User: The target is a MoaD/ThiS family protein from Pyrodictiaceae: MNVLVNSNYYLRKLREGRLANINRQSQQDNTTIEVEVIGSLSAKLRTTKLVFSVKGRITVEELLALLANKLTSIFHNARPKPGILIFINGRDYRVYSKDELLGDRLKVVIIQVFHGG

The starting binder is this nanobody: QVQLQESGGGLVQAGGSLRLSCAASGSTYGISFYGWYRQAPGKQRELVAVISPLRTAVADSVKGRFTISRDNAKNTVYLQMDSLRPEDTAVYYCNAYDISEGTKSYWGQGTQVTVSS

The two are predicted to dock like this:
């Protein structure tokens, strides 16, 4: 039993360790989202910051939906209006795959360059 | 640390052109985008143009007249300003935005552009 089980025991322990890690991560992993809005005209050259958290990891589509609910004036149908640029961890949001889970600390910069296209 | 140095400002007649340069030096790897801002006397600083690896954008007030570009080999960002108008008179500032190590914004010293009628 023990000699034959050493290989199976090892594989089972790896699975149990991985499942336990996944469960601990799911229960404790929040995604922290820090949003900075810049480039507003006239009196809005200063940055405006939002910080919030959500449970678990999220995709870019989920992030855009969350941002649309918090910043309704610069989104239409959960998509940024023309002239709005969004960077996530320094990269344009369009470089992320639709199903890609983002990291647990997201730095979002939103730039308004122009109104309507 | 990132250092930005603008050049290319000056006095020009309406309808003329100028090309502003922003030479970036230091630890530029973490820069997510560069921008040009301007500030006229008594007014707030306003965003004029933005460049990132994927895209550029210009403010509505300068669309069709101003173009932002970058020479990667020289680590220099340019603002080509054509069909200049007296209302384009301002101090122009280069800006670099780094979100790899906390959100940091770097500014040049500014270069004066004066457009006479």
């Amino acid at each position: 039993m023990n000699v034959l089980v050493n290989s199976n025991y090892y594989l089972r322990k790896l699975r149990e360790g991985r499942l336990a890690n996944i469960n601990r991560q799911s229960q404790q992993d929040n995604t922290t989202i820090e949003v900075e809005v810049i480039g507003s005209l006239s009196a809005k050259l200063r940055t405006t910051k939002l910080v919030f958290s959500v449970k678990g990891r999220i995709t870019v589509e989920e992030l855009l939906a969350l941002l649309a609910n918090k910043l309704t004036s610069i989104f239409h149908n959960a998509r940024p209006k023309p002239g709005i640029l969004i960077f996530i961890n320094g990269r344009d949001y369009r470089v992320y795959s639709k199903d890609e889970l983002l990291g647990d600390r997201l730095k979002v910069v939103i730039i308004q360059v122009f109104h309507g296209g | 640390q990132v250092q930005l140095q603008e050049s290319g400002g000056g006095l020009v007649q309406a309808g003329g052109s100028l090309r502003l340069s922003c030479a970036a030096s230091g630890s530029t790897y973490g820069i997510s985008f560069y921008g040009w801002y301007r500030q006229a006397p008594g007014k707030q600083r306003e965003l004029v143009a933005v460049i990132s690896p994927l895209r550029t954008a210009v403010a509505d007030s300068v669309k069709g007249r101003f173009t932002i570009s970058r020479d990667n080999a020289k680590n220099t960002v340019y603002l080509q300003m054509d069909s200049l108008r007296p209302e384009d008179t301002a101090v122009y500032y280069c800006n670099a935005y780094d979100i790899s190590e906390g959100t940091k914004s770097y500014w040049g010293q500014g270069t004066q552009v004066t457009v006479s009628s």

How does it sit on the target?

Model: It has no reliably predicted placement. Every structure and binding outcome discussed here is computed rather than measured. Numbering runs sequentially along each chain, not by an antibody scheme. Each step changes the best nanobody so far, called the template.

User: Is the variant with leucine 54 to valine and glutamate 101 to aspartate predicted to bind more strongly?

Model: Yes, predicted binding is stronger, and it becomes the template. A defined pose emerges, with Val54 in the CDR2 loop against target Asp92 and Val95. Asp101 in CDR3 makes no consistent contact. The compact valine may fit better, but neither swap is tested alone.

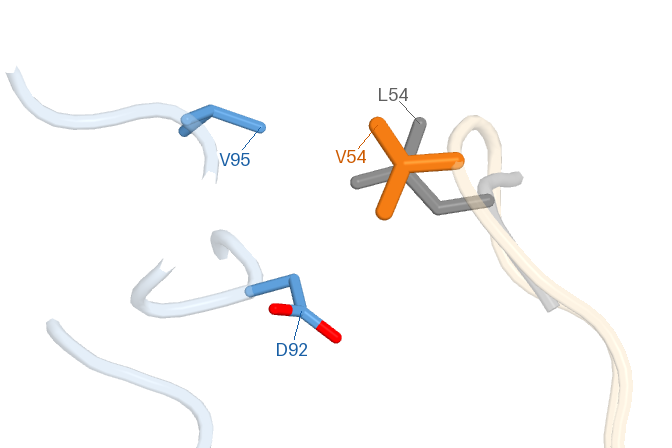
Leucine 54 to valine near target Asp92 and Val95, with the old side chain gray, the new one orange and target residues blue. Each close-up shows one of several predicted models, with close polar atoms joined by dashes; the description keeps to bonds found in a majority of the models.

User: Would serine 32 to glutamine with threonine 103 to asparagine be worth keeping?

Model: No, predicted binding declines, and the pose becomes uncertain. Ser32 in CDR1 hydrogen-bonds to the backbone of target Gly90, while Thr103 in CDR3 only grazes target Glu36. Glutamine may be too long for that close backbone approach.

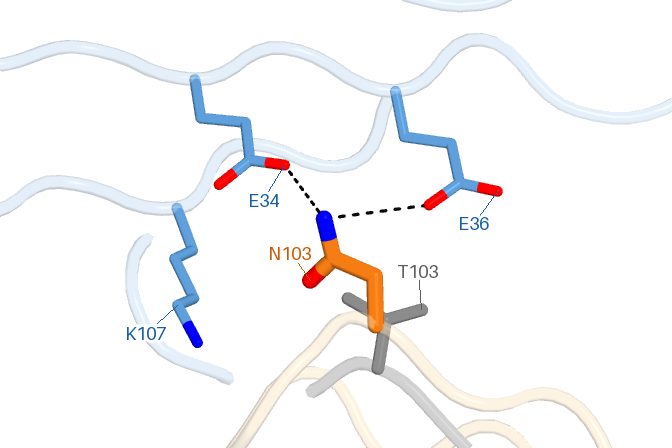
Threonine 103 to asparagine, with target Glu34, Glu36 and Lys107.

User: True or false: proline 53 to glutamate with isoleucine 99 to leucine would outperform the template.

Model: True, by a large predicted margin, and both carry forward. Where Pro53 has no steady partner, Glu53 in CDR2 forms a salt bridge with target Arg91 and rests against target Val95. Leu99 in CDR3 keeps isoleucine's hydrophobic contacts with target Phe87 and Val109 but leaves Gly90.

The pose also shifts. Among other changes, binder Ser32 meets target Phe87 and binder Phe33 meets target Leu41, while binder Val50 leaves target Leu85. The new charge pair plausibly contributes, though this step cannot apportion the gain.

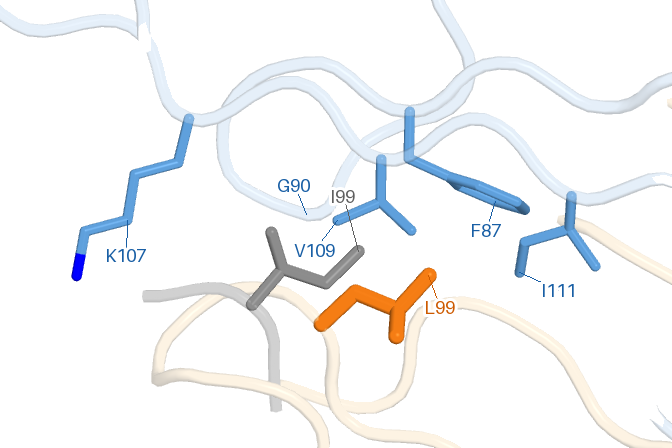
Isoleucine 99 to leucine, with target Phe87, Gly90 and Val109.

User: Does the nanobody bind better with alanine 59 to threonine and serine 100 to tyrosine?

Model: No, it is predicted to bind worse. Thr59 in CDR2 lies against target Phe114, as alanine does, and Tyr100 in CDR3 packs against target Asn89, which serine only brushes. However, the backbone of framework Leu47 loses a hydrogen bond to target Ser42. The added bulk may disturb the fit.

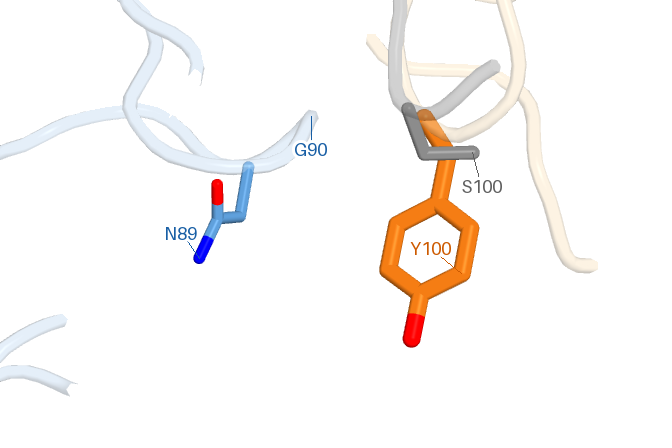
Serine 100 to tyrosine, with target Asn89 and Gly90.

User: Do serine 52 to threonine and valine 58 to tyrosine make a better or a worse binder?

Model: A better one in the predictions, and this is the new template. Thr52 in CDR2 retains serine's contact with target Phe87 and hydrogen bond to target Asp92, and adds packing against that aspartate. Tyr58, like valine, hardly reaches target Phe114. Threonine's extra methyl is thus a plausible but unproven explanation. The gain comes despite lost contacts elsewhere, including hydrogen bonds to target Ser42 and Ile84.

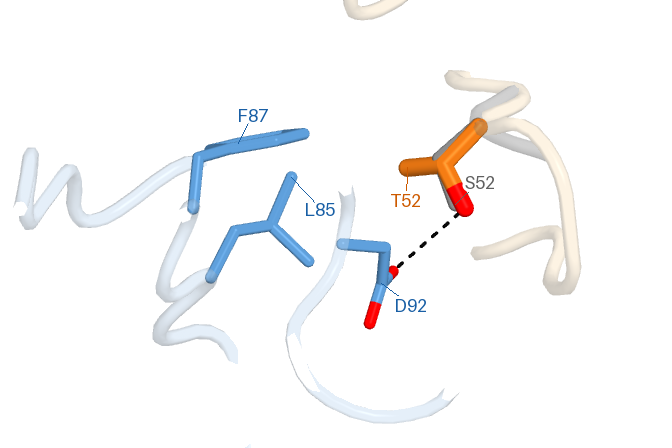
Serine 52 to threonine, with target Leu85, Phe87 and Asp92.

User: Would skipping serine 100 to threonine mean missing a better binder?

Model: No, predicted binding is about the same, so the template keeps Ser100. Either side chain only skims target Asn89, Gly90 and Lys107, apparently leaving an extra methyl little to do.

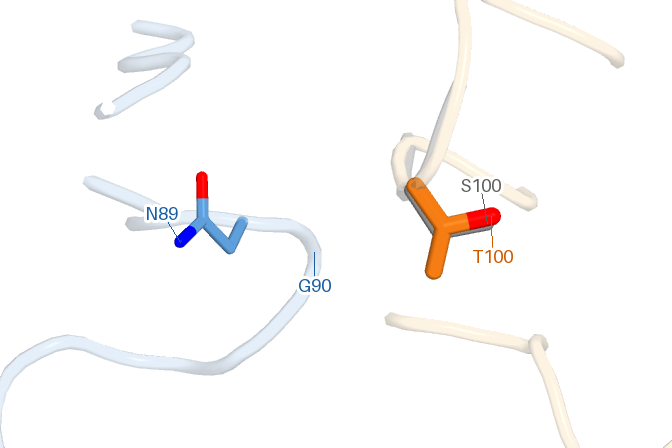
Serine 100 to threonine, with target Asn89 and Gly90.

User: Is the variant with phenylalanine 33 to tyrosine and glutamate 53 to aspartate predicted to bind more strongly?

Model: No, its modelled binding is far weaker. Tyr33 in CDR1 still lies against target Phe87 and Ile111. Asp53 keeps the salt bridge to target Arg91, but the shorter side chain loses target Val95. Both the lost packing and a hydroxyl among nonpolar neighbours could be costly.

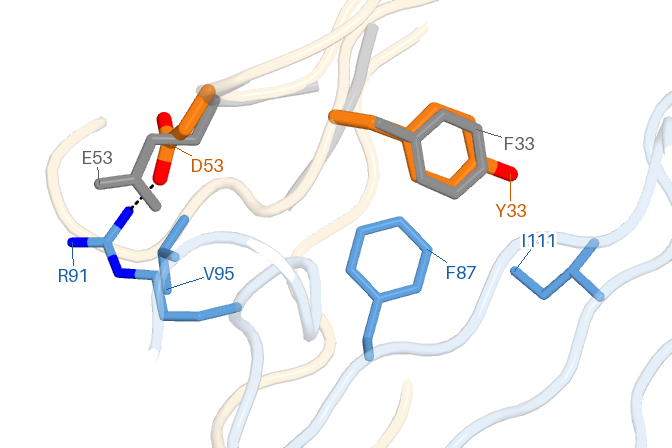
Phenylalanine 33 to tyrosine and glutamate 53 to aspartate, with target Phe87, Arg91, Val95 and Ile111.

User: Would glutamate 53 to valine with arginine 55 to asparagine be worth adopting?

Model: No, computed binding declines. Val53 touches target Val95 but cannot form the salt bridge with target Arg91. Asn55 in CDR2 removes a positive charge near target Arg94, yet gives up most of arginine's contact with target Leu85. Any relief from repulsion seems too small to cover the losses.

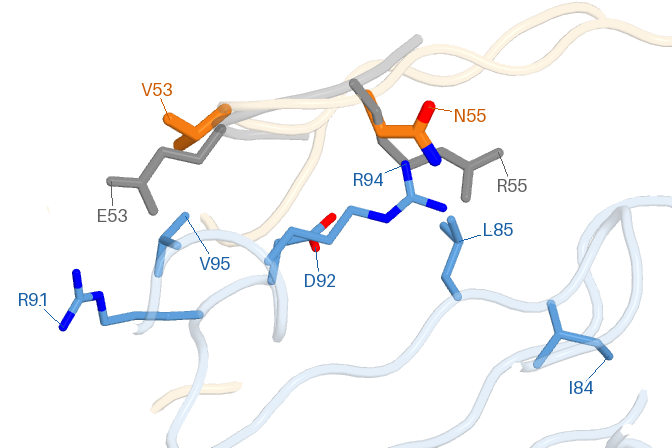
Arginine 55 to asparagine and glutamate 53 to valine, with target Leu85, Arg91, Arg94 and Val95.

User: True or false: glutamate 53 to leucine with leucine 99 to proline would beat the template.

Model: False, it is predicted to fall far behind. No dependable pose remains. The swaps remove both the charge that pairs with target Arg91 and the leucine lying on target Phe87 and Val109, so either could be responsible.

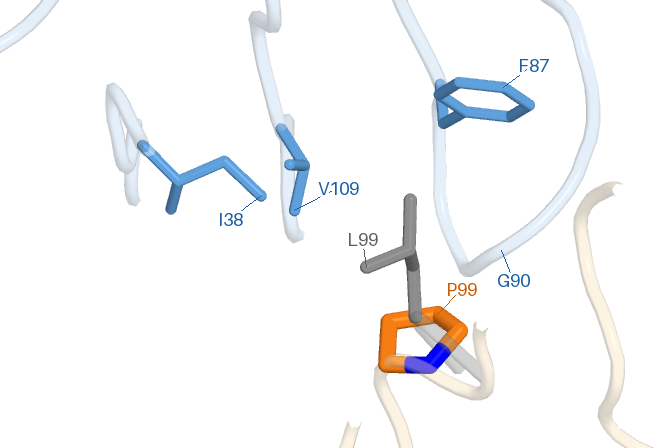
Leucine 99 to proline, laid onto the template's pose, with target Ile38, Phe87, Gly90 and Val109.

User: Does it bind better with phenylalanine 33 to tyrosine alone?

Model: No, the prediction is worse. Both rings contact target Phe87 and Ile111, so the contacts do not explain it, though burying a hydroxyl there may be unfavorable. The drop is smaller than when Asp53 accompanies it, suggesting that shortening Glu53 has its own cost.

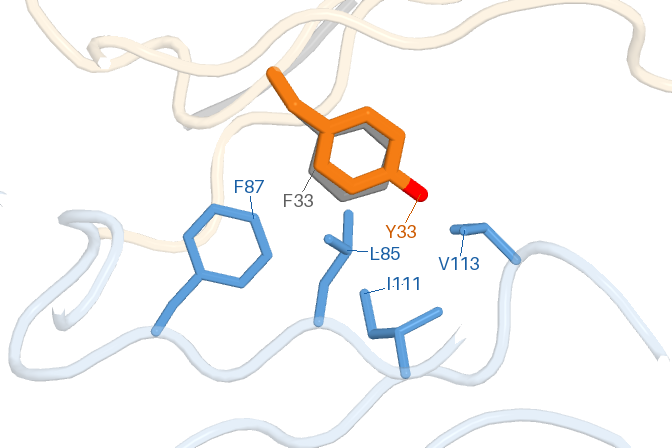
Phenylalanine 33 to tyrosine, with target Leu85, Phe87, Ile111 and Val113.

User: Do valine 54 to histidine and leucine 99 to serine give a better or a worse binder?

Model: A far worse one, by prediction, with no clear placement. Histidine puts a larger, polar ring where Val54 meets target Asp92 and Val95. Serine probably cannot replace leucine's hydrophobic cover of target Phe87 and Val109. This step does not separate the two effects.

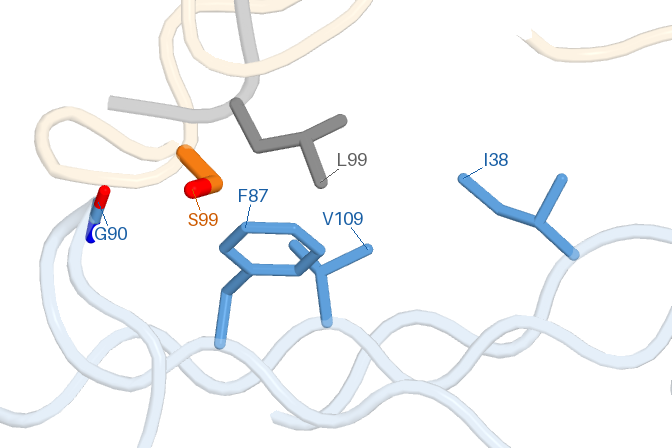
Leucine 99 to serine, with target Ile38, Phe87, Gly90 and Val109.

User: If I pass over serine 32 to threonine with threonine 52 to glutamine, do I miss a better binder?

Model: No, expected binding falls sharply, and the pose is unresolved. In the template, Ser32 and Thr52 both touch target Phe87 while hydrogen-bonding to target Gly90 and Asp92, respectively. Larger side chains may spoil that geometry, even though they can still form hydrogen bonds.

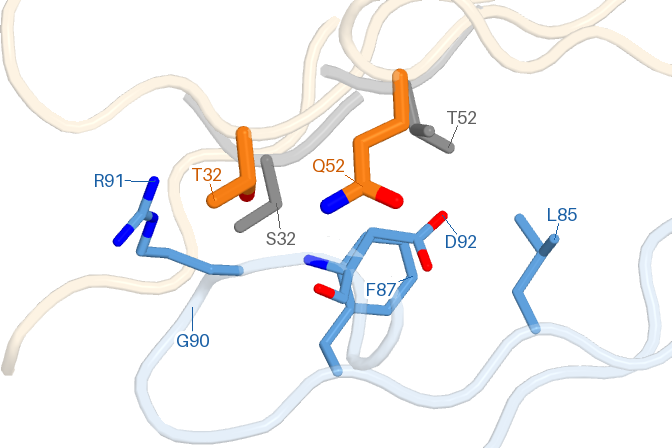
Threonine 52 to glutamine and serine 32 to threonine, laid onto the template's pose, with target Phe87, Gly90 and Asp92.

User: Is leucine 99 to proline by itself predicted to strengthen binding?

Model: No, predicted binding is far weaker. This swap alone leaves the nanobody without a reliable pose. Proline lacks leucine's reach toward target Phe87 and Val109, and its ring restricts the backbone, so it may also distort CDR3.

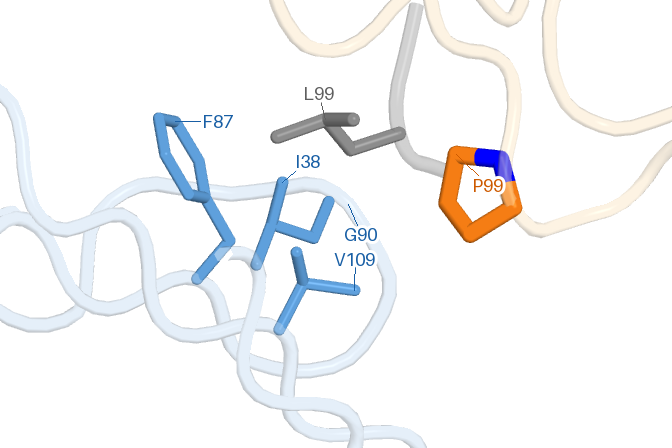
Leucine 99 to proline, with target Ile38, Phe87, Gly90 and Val109.

User: Would glutamate 53 to valine alone be worth keeping?

Model: No, modelled binding declines steeply. The salt bridge to target Arg91 disappears and Val53 finds no consistent partner, although binder Val50 gains contact with target Val113. This supports an important role for glutamate. The milder loss when Asn55 is also present hints that replacing Arg55 helps in that setting.

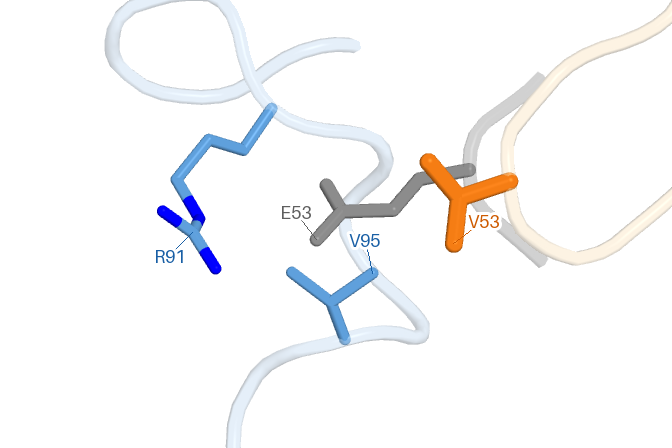
Glutamate 53 to valine, with target Arg91 and Val95.

User: True or false: threonine 52 to aspartate with glutamate 53 to valine would outperform the template.

Model: False, it is predicted to do far worse, and its placement is uncertain. Moving the negative charge one position along does not rescue the loss of Glu53. Asp52 might also repel target Asp92, threonine's hydrogen-bond partner, but Val53 already causes a large drop alone.

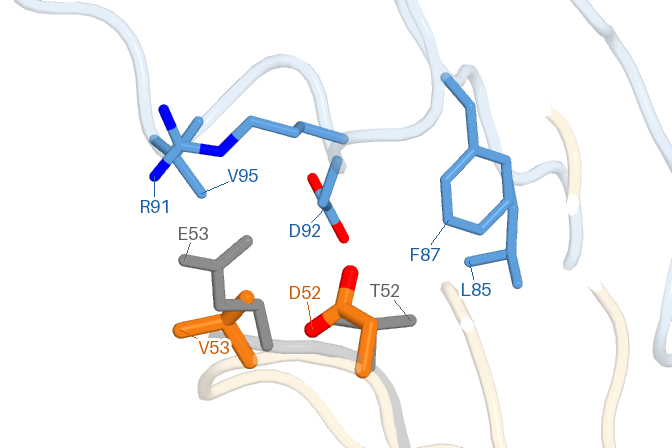
Threonine 52 to aspartate and glutamate 53 to valine, laid onto the template's pose, with target Phe87, Arg91, Asp92 and Val95.

User: Does the nanobody bind better with serine 100 to arginine?

Model: Yes, predicted binding improves, and the swap joins the template. Like serine, Arg100 only brushes target Asn89, Gly90 and Lys107, so its contacts leave the gain unexplained.

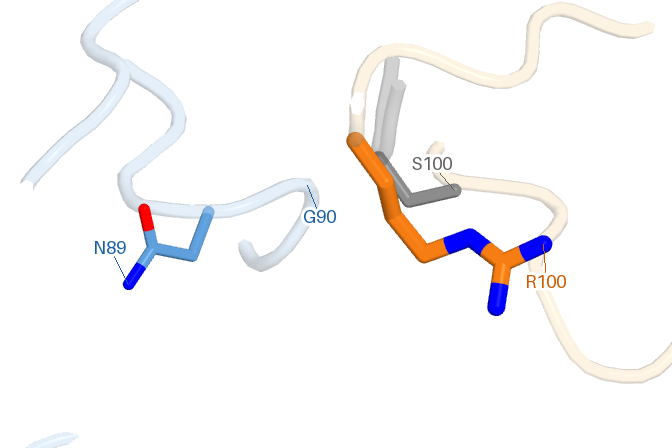
Serine 100 to arginine, with target Asn89 and Gly90.

User: Which design is best overall?

Model: The current template, carrying Thr52, Glu53, Val54, Tyr58, Leu99, Arg100 and Asp101. It has a confidently modelled interface and is predicted to bind far better than the starting nanobody.

Its sequence is: QVQLQESGGGLVQAGGSLRLSCAASGSTYGISFYGWYRQAPGKQRELVAVITEVRTAYADSVKGRFTISRDNAKNTVYLQMDSLRPEDTAVYYCNAYDLRDGTKSYWGQGTQVTVSS

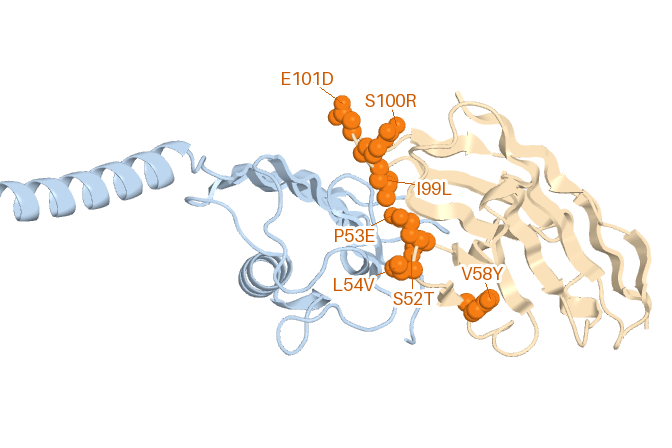
The whole final complex, with the target pale blue, the binder pale orange and side chains that differ from the start as orange spheres.

User: What does this target want from a binder?

Model: The predictions favor nonpolar cover for the target's strands: binder Phe33 on Phe87 and Ile111, and binder Leu99 on Phe87 and Val109. Binder Leu47, Ala57 and Ala59 extend that cover to target Phe114, and binder Tyr97 meets target Leu41.

Beside this patch, they favor small hydroxyl side chains, with Ser32 bonding to the target's Gly90 backbone and Thr52 to target Asp92. Binder Glu53 supplies both charge for target Arg91 and reach to target Val95, next to the binder's compact Val54. Binder Asp101 also pairs with target Lys107 in the final model, and arginine is the preferred residue of those tried at binder position 100.

In the binder, the predictions disfavor tyrosine at 33, proline at 99, and shortening or neutralizing Glu53. Larger side chains at 32 and beyond threonine at 52 also look unfavorable, though that evidence comes only from paired swaps.